# Fitting a minibinder to Pseudomonas cobalt-precorrin 5A hydrolase

A site that mixes exposed backbone, nonpolar side chains and charges makes competing demands on a binder. It must cover the greasy surface while giving each polar group it buries a partner to replace water. Such is the problem on cobalt-precorrin 5A hydrolase from Pseudomonas, where the site centers on a strand flanked by helices and loops.

Target sequence: MSDAGNRPILVIGLGCQRGCPASVLQGLIEVCLLEHGLSVRDISALASIDSKSNEAGLLELAEHMRLPLMFFSADELKIVESQLSHRSATAFAHTGCHGVAESAALVMVSRLSNGSSSLLIERRKSSCATFALATGIAA

Starting minibinder, 65 residues: PRYYVLISAMVKDPNGVRLVQAFTPLPEEDEQKETYPAYLVYRDENGKSRLVKFEIPREELERLQ

The predicted pose of the binder on its target:
């Protein structure tokens, strides 16, 4: 049995308020990963919602971490709504999505895997940012 | 796996500036293949997210790095 090609896909999903600095996003990521015994080196990619595609903080974060960053529409994120650990009516009213961080992570993992994904770290919030982590096996 | 970003560009279209990226899984330390899997991600003209898998020759991978 070979373990060489079985490293999991790990995608961080991010939500943020307008103007959230990259440093706040990075701090939240580092805290969440440390609490779960994970390193930034284990992370495959970042994901968020398309309404945040021009947020400087997200773009700067992805460049600093040298990680892919993919954006999804609210309609695309609805596909995984049943997998969310937490649903927010307020988030839905503002974005069309009940849980941007969890949804984006799950959808991106699904696209990189055999179509399945699951939450490894449920939504965590800070002052202006949200974090979630999803996992899957590369197809 | 950790992915390595090969290309990252902001592309102008009538609805704004959009991120286009190509990335590849980092090869195993002693891996010697003629081609490697890679991904191109972008949003199309209708705003739909696309992820396209392709094979990139080792020569081209080395040139882009």
């Amino acid at each position: 049995m070979s373990d060489a090609g079985n490293r999991p896909i790990l995608v961080i999903g991010l939500g943020c308020q307008r103007g959230c600095p990259a440093s706040v996003l990075q701090g939240l990521i580092e805290v969440c990963l440390l609490e779960h015994g994970l390193s930034v080196r284990d992370i495959s990619a970042l994901a968020s919602i398309d309404s945040k595609s021009n947020e400087a903080g997200l773009l700067e974060l992805a460049e600093h971490m040298r990680l892919p960053l993919m954006f999804f529409s609210a309609d695309e994120l609805k596909i995984v709504e049943s997998q969310l650990s937490h649903r927010s009516a307020t988030a839905f009213a503002h974005t069309g999505c009940h849980g941007v961080a969890e949804s984006a992570a799950l959808v991106m993992v699904s696209r990189l895997s055999n179509g399945s994904s699951s939450l490894l770290i449920e939504r965590r919030k800070s002052s202006c940012a949200t974090f979630a982590l999803a996992t899957g096996i590369a197809a | 796996p950790r992915y390595y970003v090969l290309i990252s560009a902001m592309v102008k279209d009538p609805n704004g500036v959009r991120l286009v990226q190509a990335f590849t899984p980092l090869p195993e330390e002693d891996e010697q293949k003629e081609t490697y899997p890679a991904y191109l991600v972008y949003r199309d003209e209708n705003g739909k997210s696309r992820l396209v898998k392709f094979e990139i020759p080792r020569e081209e991978l080395e040139r882009l790095q």

All structures and binding changes here are computed, not measured, and reflect how a structure prediction model rates each variant's interface.

At the start, the binder's four strands lie across target residues L67 to F72 and reach L112 on a nearby target helix. Each round applies a mutation to the template, meaning the best design so far.

## Round 1: Q21R

Q21R ranks lower than the starting design, which remains the template. On binder strand 2, Q21 rests against target P68 and hydrogen-bonds to the backbone of target L69. With arginine, the binder cannot be placed reliably, so its new contacts are unknown. A longer, charged side chain may be unable to make the same backbone bond.

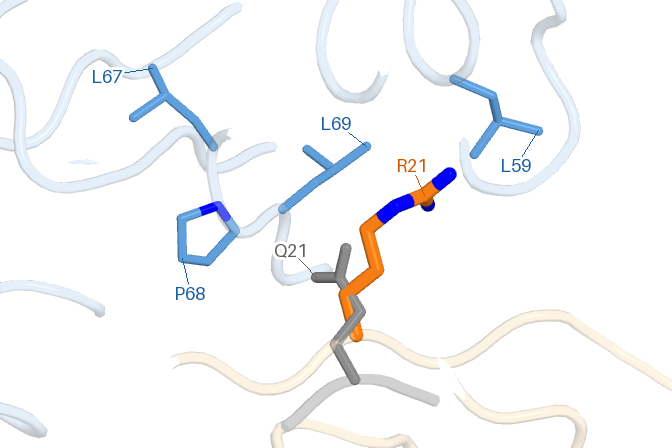
Q21R laid onto the earlier pose, with the old side chain gray, the new one orange, and target L59, L67, P68 and L69 blue. Here and below, any dashes link polar atoms that lie close in one sampled model; a bond that most other predictions lack is treated as absent in the text.

## Round 2: L26E

With L26E the modelled interface improves greatly, and this variant becomes the template. The leucine, in a binder loop, has no lasting contact with the target, whereas E26 hydrogen-bonds through its own backbone to target R7. Since that bond does not use the side chain, the effect may be indirect: a negative charge could draw the loop toward target R7 and R41.

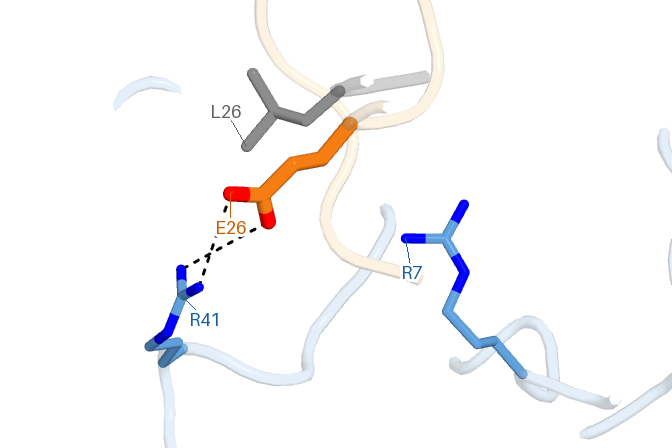
L26E with target R7 and R41.

## Round 3: L19F

L19F is a far poorer predicted binder and is dropped. L19, on binder strand 2, sits against target L69, but phenylalanine only grazes that residue despite its greater size. Both side chains are nonpolar, so shape is the likely difficulty, with a rigid ring unable to settle where leucine does.

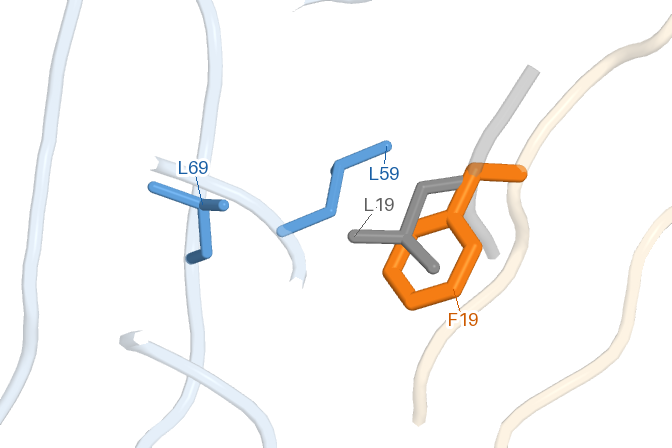
L19F beside target L59 and L69.

## Round 4: E28N

E28N underperforms badly in silico, and the template stands. Binder loop residue E28 lies against target R7, while asparagine finds no stable partner. Target R7 also loses its contact with binder P1 and its hydrogen bond to binder E26, although binder Q21 gains packing against target P68. The acidic side chain may help hold the arginine where other binder groups can reach it.

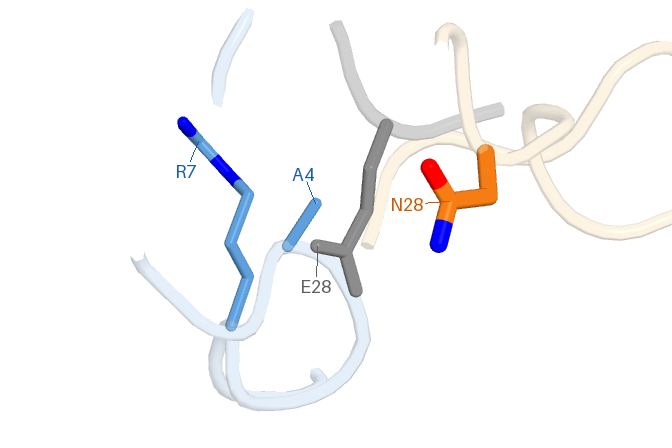
E28N with target A4 and R7.

## Round 5: L51Q

The modelled interface deteriorates sharply with L51Q, so leucine stays. From binder strand 4, L51 nestles against target M70 and L112. Glutamine only brushes target M70 and R111, and binder Y39 loses its hold on L112. A polar amide seems a poor match for this nonpolar patch between the target's strand and helix.

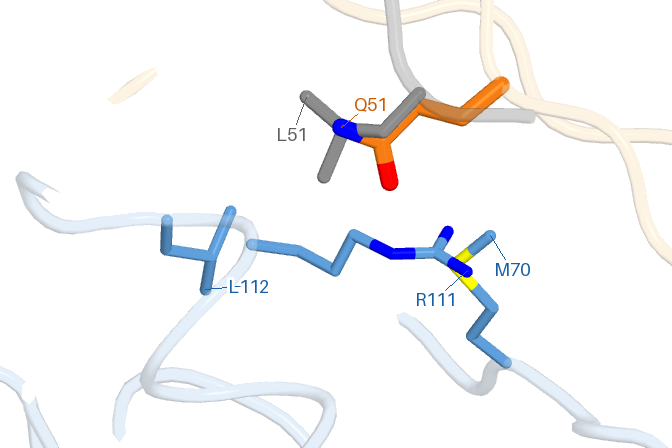
L51Q near target M70, R111 and L112.

## Round 6: E26W

E26W ranks far lower and is discarded. The bond from the binder backbone to target R7 disappears, and tryptophan makes no persistent contact in its place. Leucine and tryptophan both trail glutamate by a wide margin, suggesting that this position needs charge or polarity more than nonpolar area.

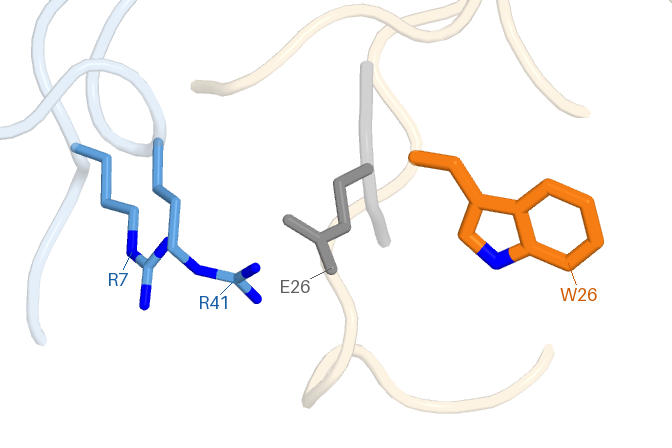
E26W with target R7 and R41.

## Round 7: L51N

L51N is computed to be unfavorable and is not kept. Asparagine still meets target M70 and adds a hydrogen bond to the backbone of target F71, but it gives up target L112, and the binder shifts.

In the new pose, binder S8 hydrogen-bonds to target E63, and binder M10 lies against target L59 and E60. Meanwhile, binder R2 loses its bond to the target M65 backbone, binder F23 leaves target L112, and binder E26 releases target R7. The new contacts apparently do not repay the losses, and both amides tried at position 51 pull away from L112.

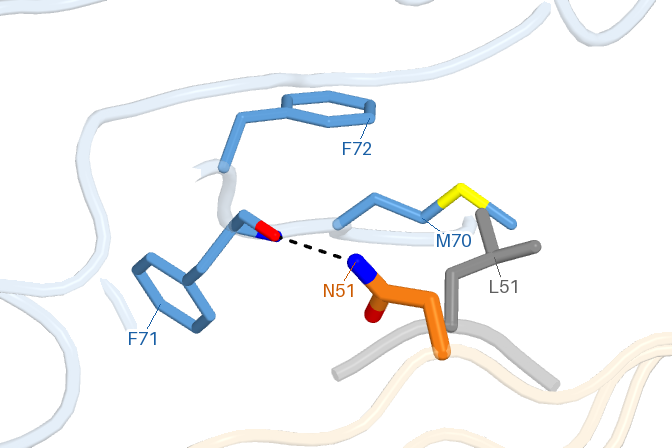
L51N with target M70, F71 and F72, the old binder laid onto the new pose.

## Round 8: Y4N

Y4N outperforms the template in silico, making L26E + Y4N the new template. Neither tyrosine nor asparagine at this strand 1 position holds a contact with the target, and the only change elsewhere is that binder P1 comes away from target I9. The contacts do not explain the gain.

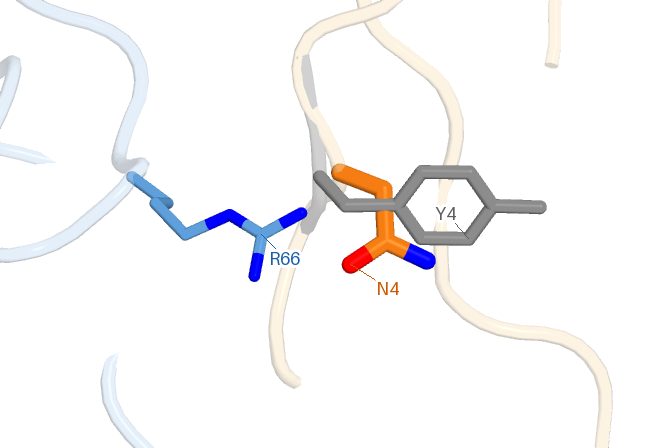
Y4N with target R66.

## Round 9: L19I

L19I ranks lower, so leucine is retained. In this template, binder L19 makes only light contact with target L69. Isoleucine instead skims target L59 and F71, and binder R2 loses its hydrogen bond to the backbone of target V40. Together with L19F, this suggests a preference for leucine's shape, since even an isomer that branches closer to the backbone does less well.

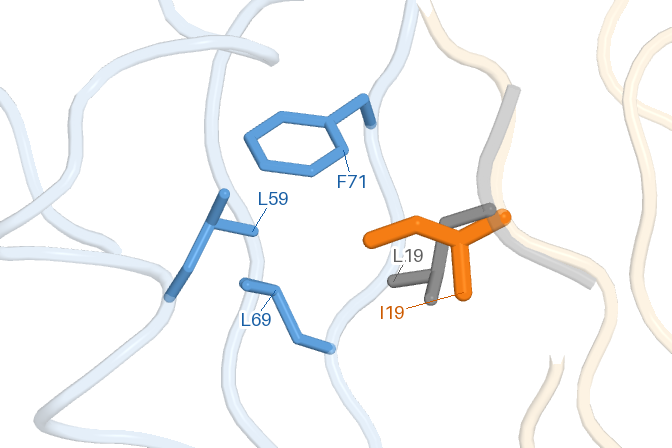
L19I among target L59, L69 and F71.

## Round 10: E28L

E28L gives a poorer predicted binder and is set aside. Leucine trades glutamate's contact with target R7 for one with target A4, while binder P1 regains target I9. Nonpolar contact with a small alanine probably offers less than an acidic group near an arginine.

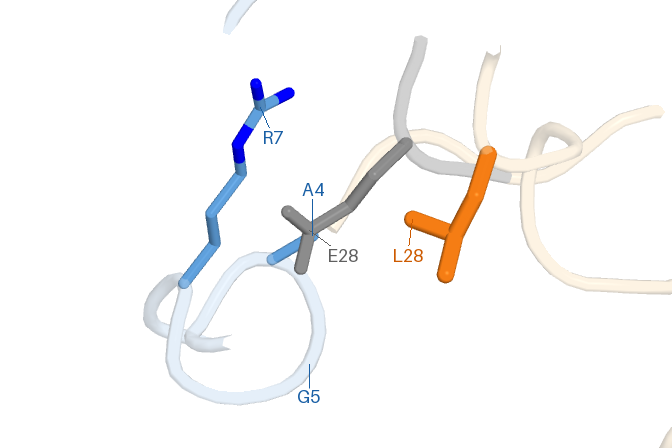
E28L with target A4, G5 and R7.

## Round 11: Q21L

Q21L is computed to be strongly unfavorable, leaving the template as it is. Leucine's side chain cannot reproduce glutamine's hydrogen bond to the backbone of target L69, and no dependable pose emerges. A charged and a nonpolar replacement both leave the placement uncertain, which suggests that this bond helps align the binder on the target strand.

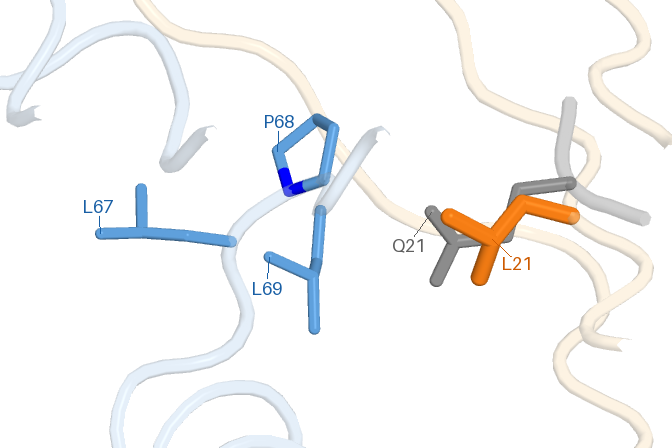
Q21L beside target L67, P68 and L69.

## Round 12: V41S

V41S is a better predicted binder, and the template becomes L26E + Y4N + V41S. On binder strand 3, serine touches target M70 as valine does. Binder P1 picks up target I9 and binder L51 reaches target R111, while binder R43 stops packing against target D50 but keeps their salt bridge. A smaller side chain may let its neighbors settle more comfortably, though size and polarity change together here.

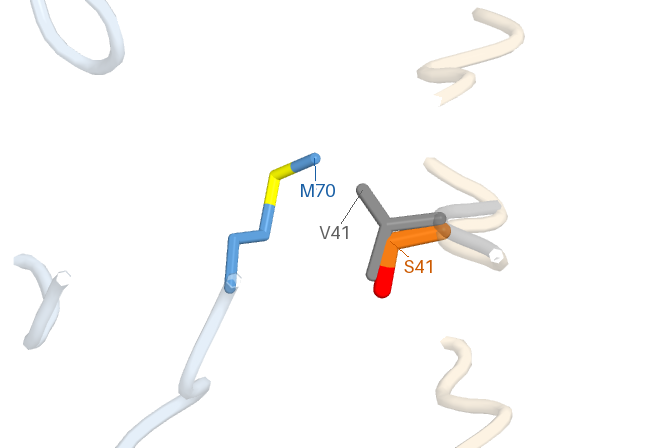
V41S next to target M70.

## Round 13: R50M

R50M ranks about level with the template, which keeps its arginine. Either side chain at this strand 4 position makes only glancing contact with target M70. Neighbors in a strand usually point to opposite faces, which may be why binder position 50 accepts a loss of charge while position 51 is so sensitive.

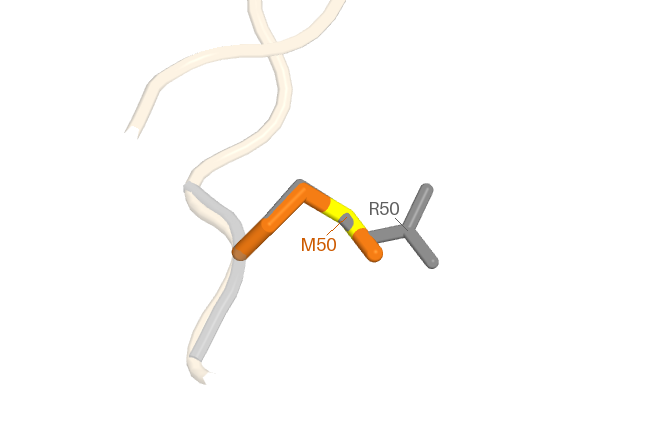
R50M, with no target residue close enough to draw.

## Round 14: F23Y

F23Y leaves predicted binding essentially unchanged and is not adopted. On binder strand 2, either ring rests on target P68, although binder S41 loses touch with target M70 in the variant. Aromatic faces commonly pair well with proline, and the added hydroxyl appears to bring no net benefit.

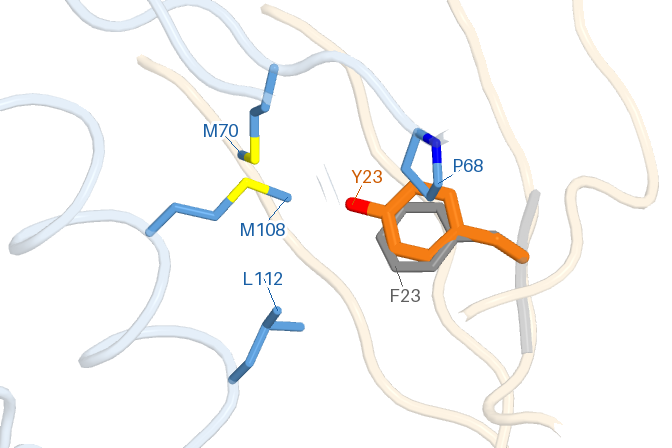
F23Y with target P68, M70, M108 and L112.

## Round 15: I7F

I7F is computed to be roughly neutral, so isoleucine remains. Neither side chain engages the target consistently from this spot on binder strand 1. Binder R43 regains its packing against target D50, without an evident effect on the ranking. The extra bulk seems tolerated because it lies away from the interface.

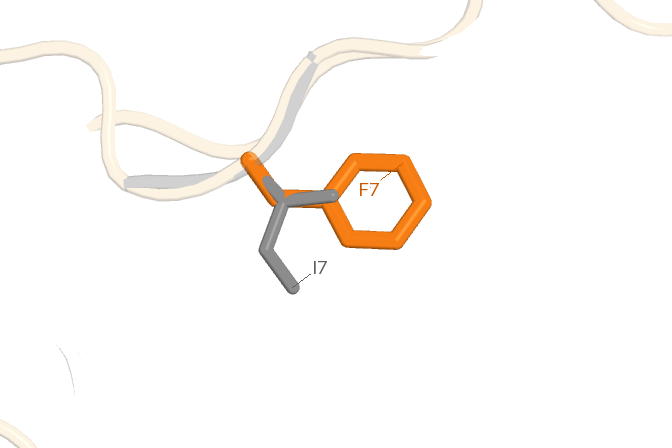
I7F, with no target residue near enough to show.

## Round 16: S41F

With S41F the modelled interface deteriorates, and serine stays. The ring reaches target F72 as well as M70. Binder Y3 also gains a backbone-to-backbone bond with target S44, binder F23 meets target M70, and binder R43 closes on target D50.

However, binder S49 loses its hydrogen bond to the target F71 backbone, and binder L51 parts from target M70. The ring probably crowds strand 4 away from its partners. Serine outranks both valine and phenylalanine, consistent with limited room here.

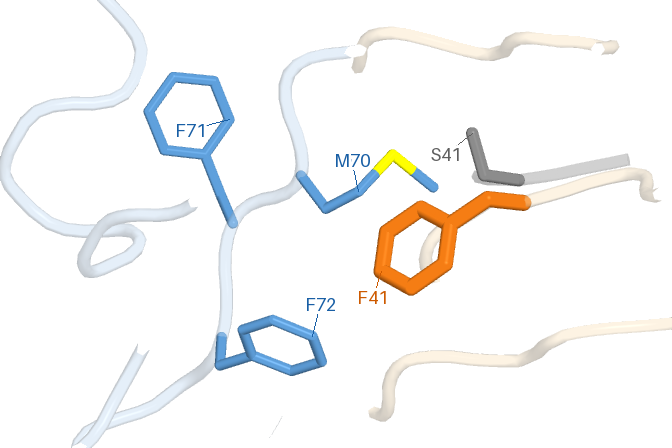
S41F against target M70, F71 and F72.

## Round 17: E28W

E28W underperforms in silico and is not carried forward. Binder E28 lies along target G5 and R7, whereas tryptophan finds no settled contact. Binder R43 gains packing on target D50, but as with E28N, binder P1 and E26 both lose target R7. Every uncharged replacement tried ranks below glutamate, which points to its charge as the useful feature.

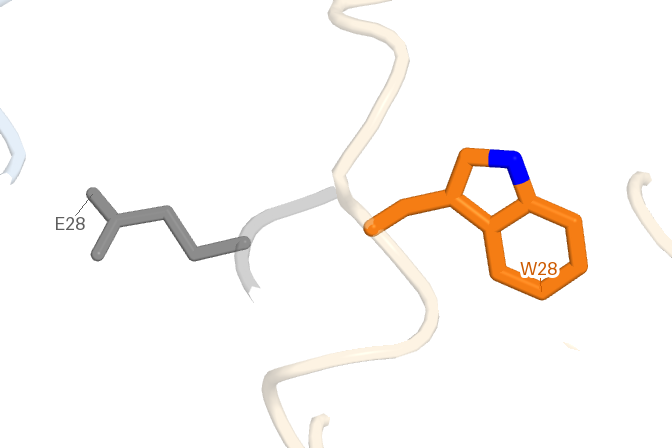
E28W with the old binder laid onto the new pose and no target residue close enough to draw.

## The resulting design

The best design overall is L26E + Y4N + V41S. It ranks far higher than the start, and its interface is predicted with confidence.

Final sequence: PRYNVLISAMVKDPNGVRLVQAFTPEPEEDEQKETYPAYLSYRDENGKSRLVKFEIPREELERLQ

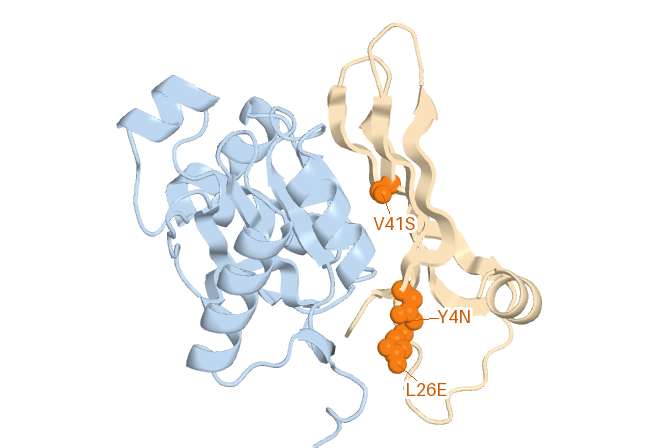
The whole final complex, with the target pale blue, the binder pale orange, and the side chains changed by L26E + Y4N + V41S as orange spheres.

## What this target wants from a binder

Along the target's central strand, the predictions favor glutamine at binder position 21 to bond with the target L69 backbone, leucine at 19 to fit against the same residue, and leucine at 51 to span target M70 and L112. Binder position 41, also beside M70, does best with a small serine, and position 23 accepts phenylalanine or tyrosine over target P68.

At the basic rim, they favor glutamate at binder positions 26 and 28. In the final model both engage target R7, and E26 also forms a salt bridge with target R41. Asparagine is preferred to tyrosine at binder position 4, for no visible reason.

Other modelled contacts go untested by mutation. These include binder P1, R2, Y3 and V5 around target S44, L67 and P68, binder Y39 on target L112, binder R43 paired with target D50, and binder S49 bonded to target F71, E76 and R111.

The predictions argue against arginine or leucine at binder position 21, amides at 51, phenylalanine or isoleucine at 19, a bulky ring at 41, and uncharged replacements at 26 or 28. They favor close nonpolar fit, a satisfied target backbone and complementary charge over added bulk.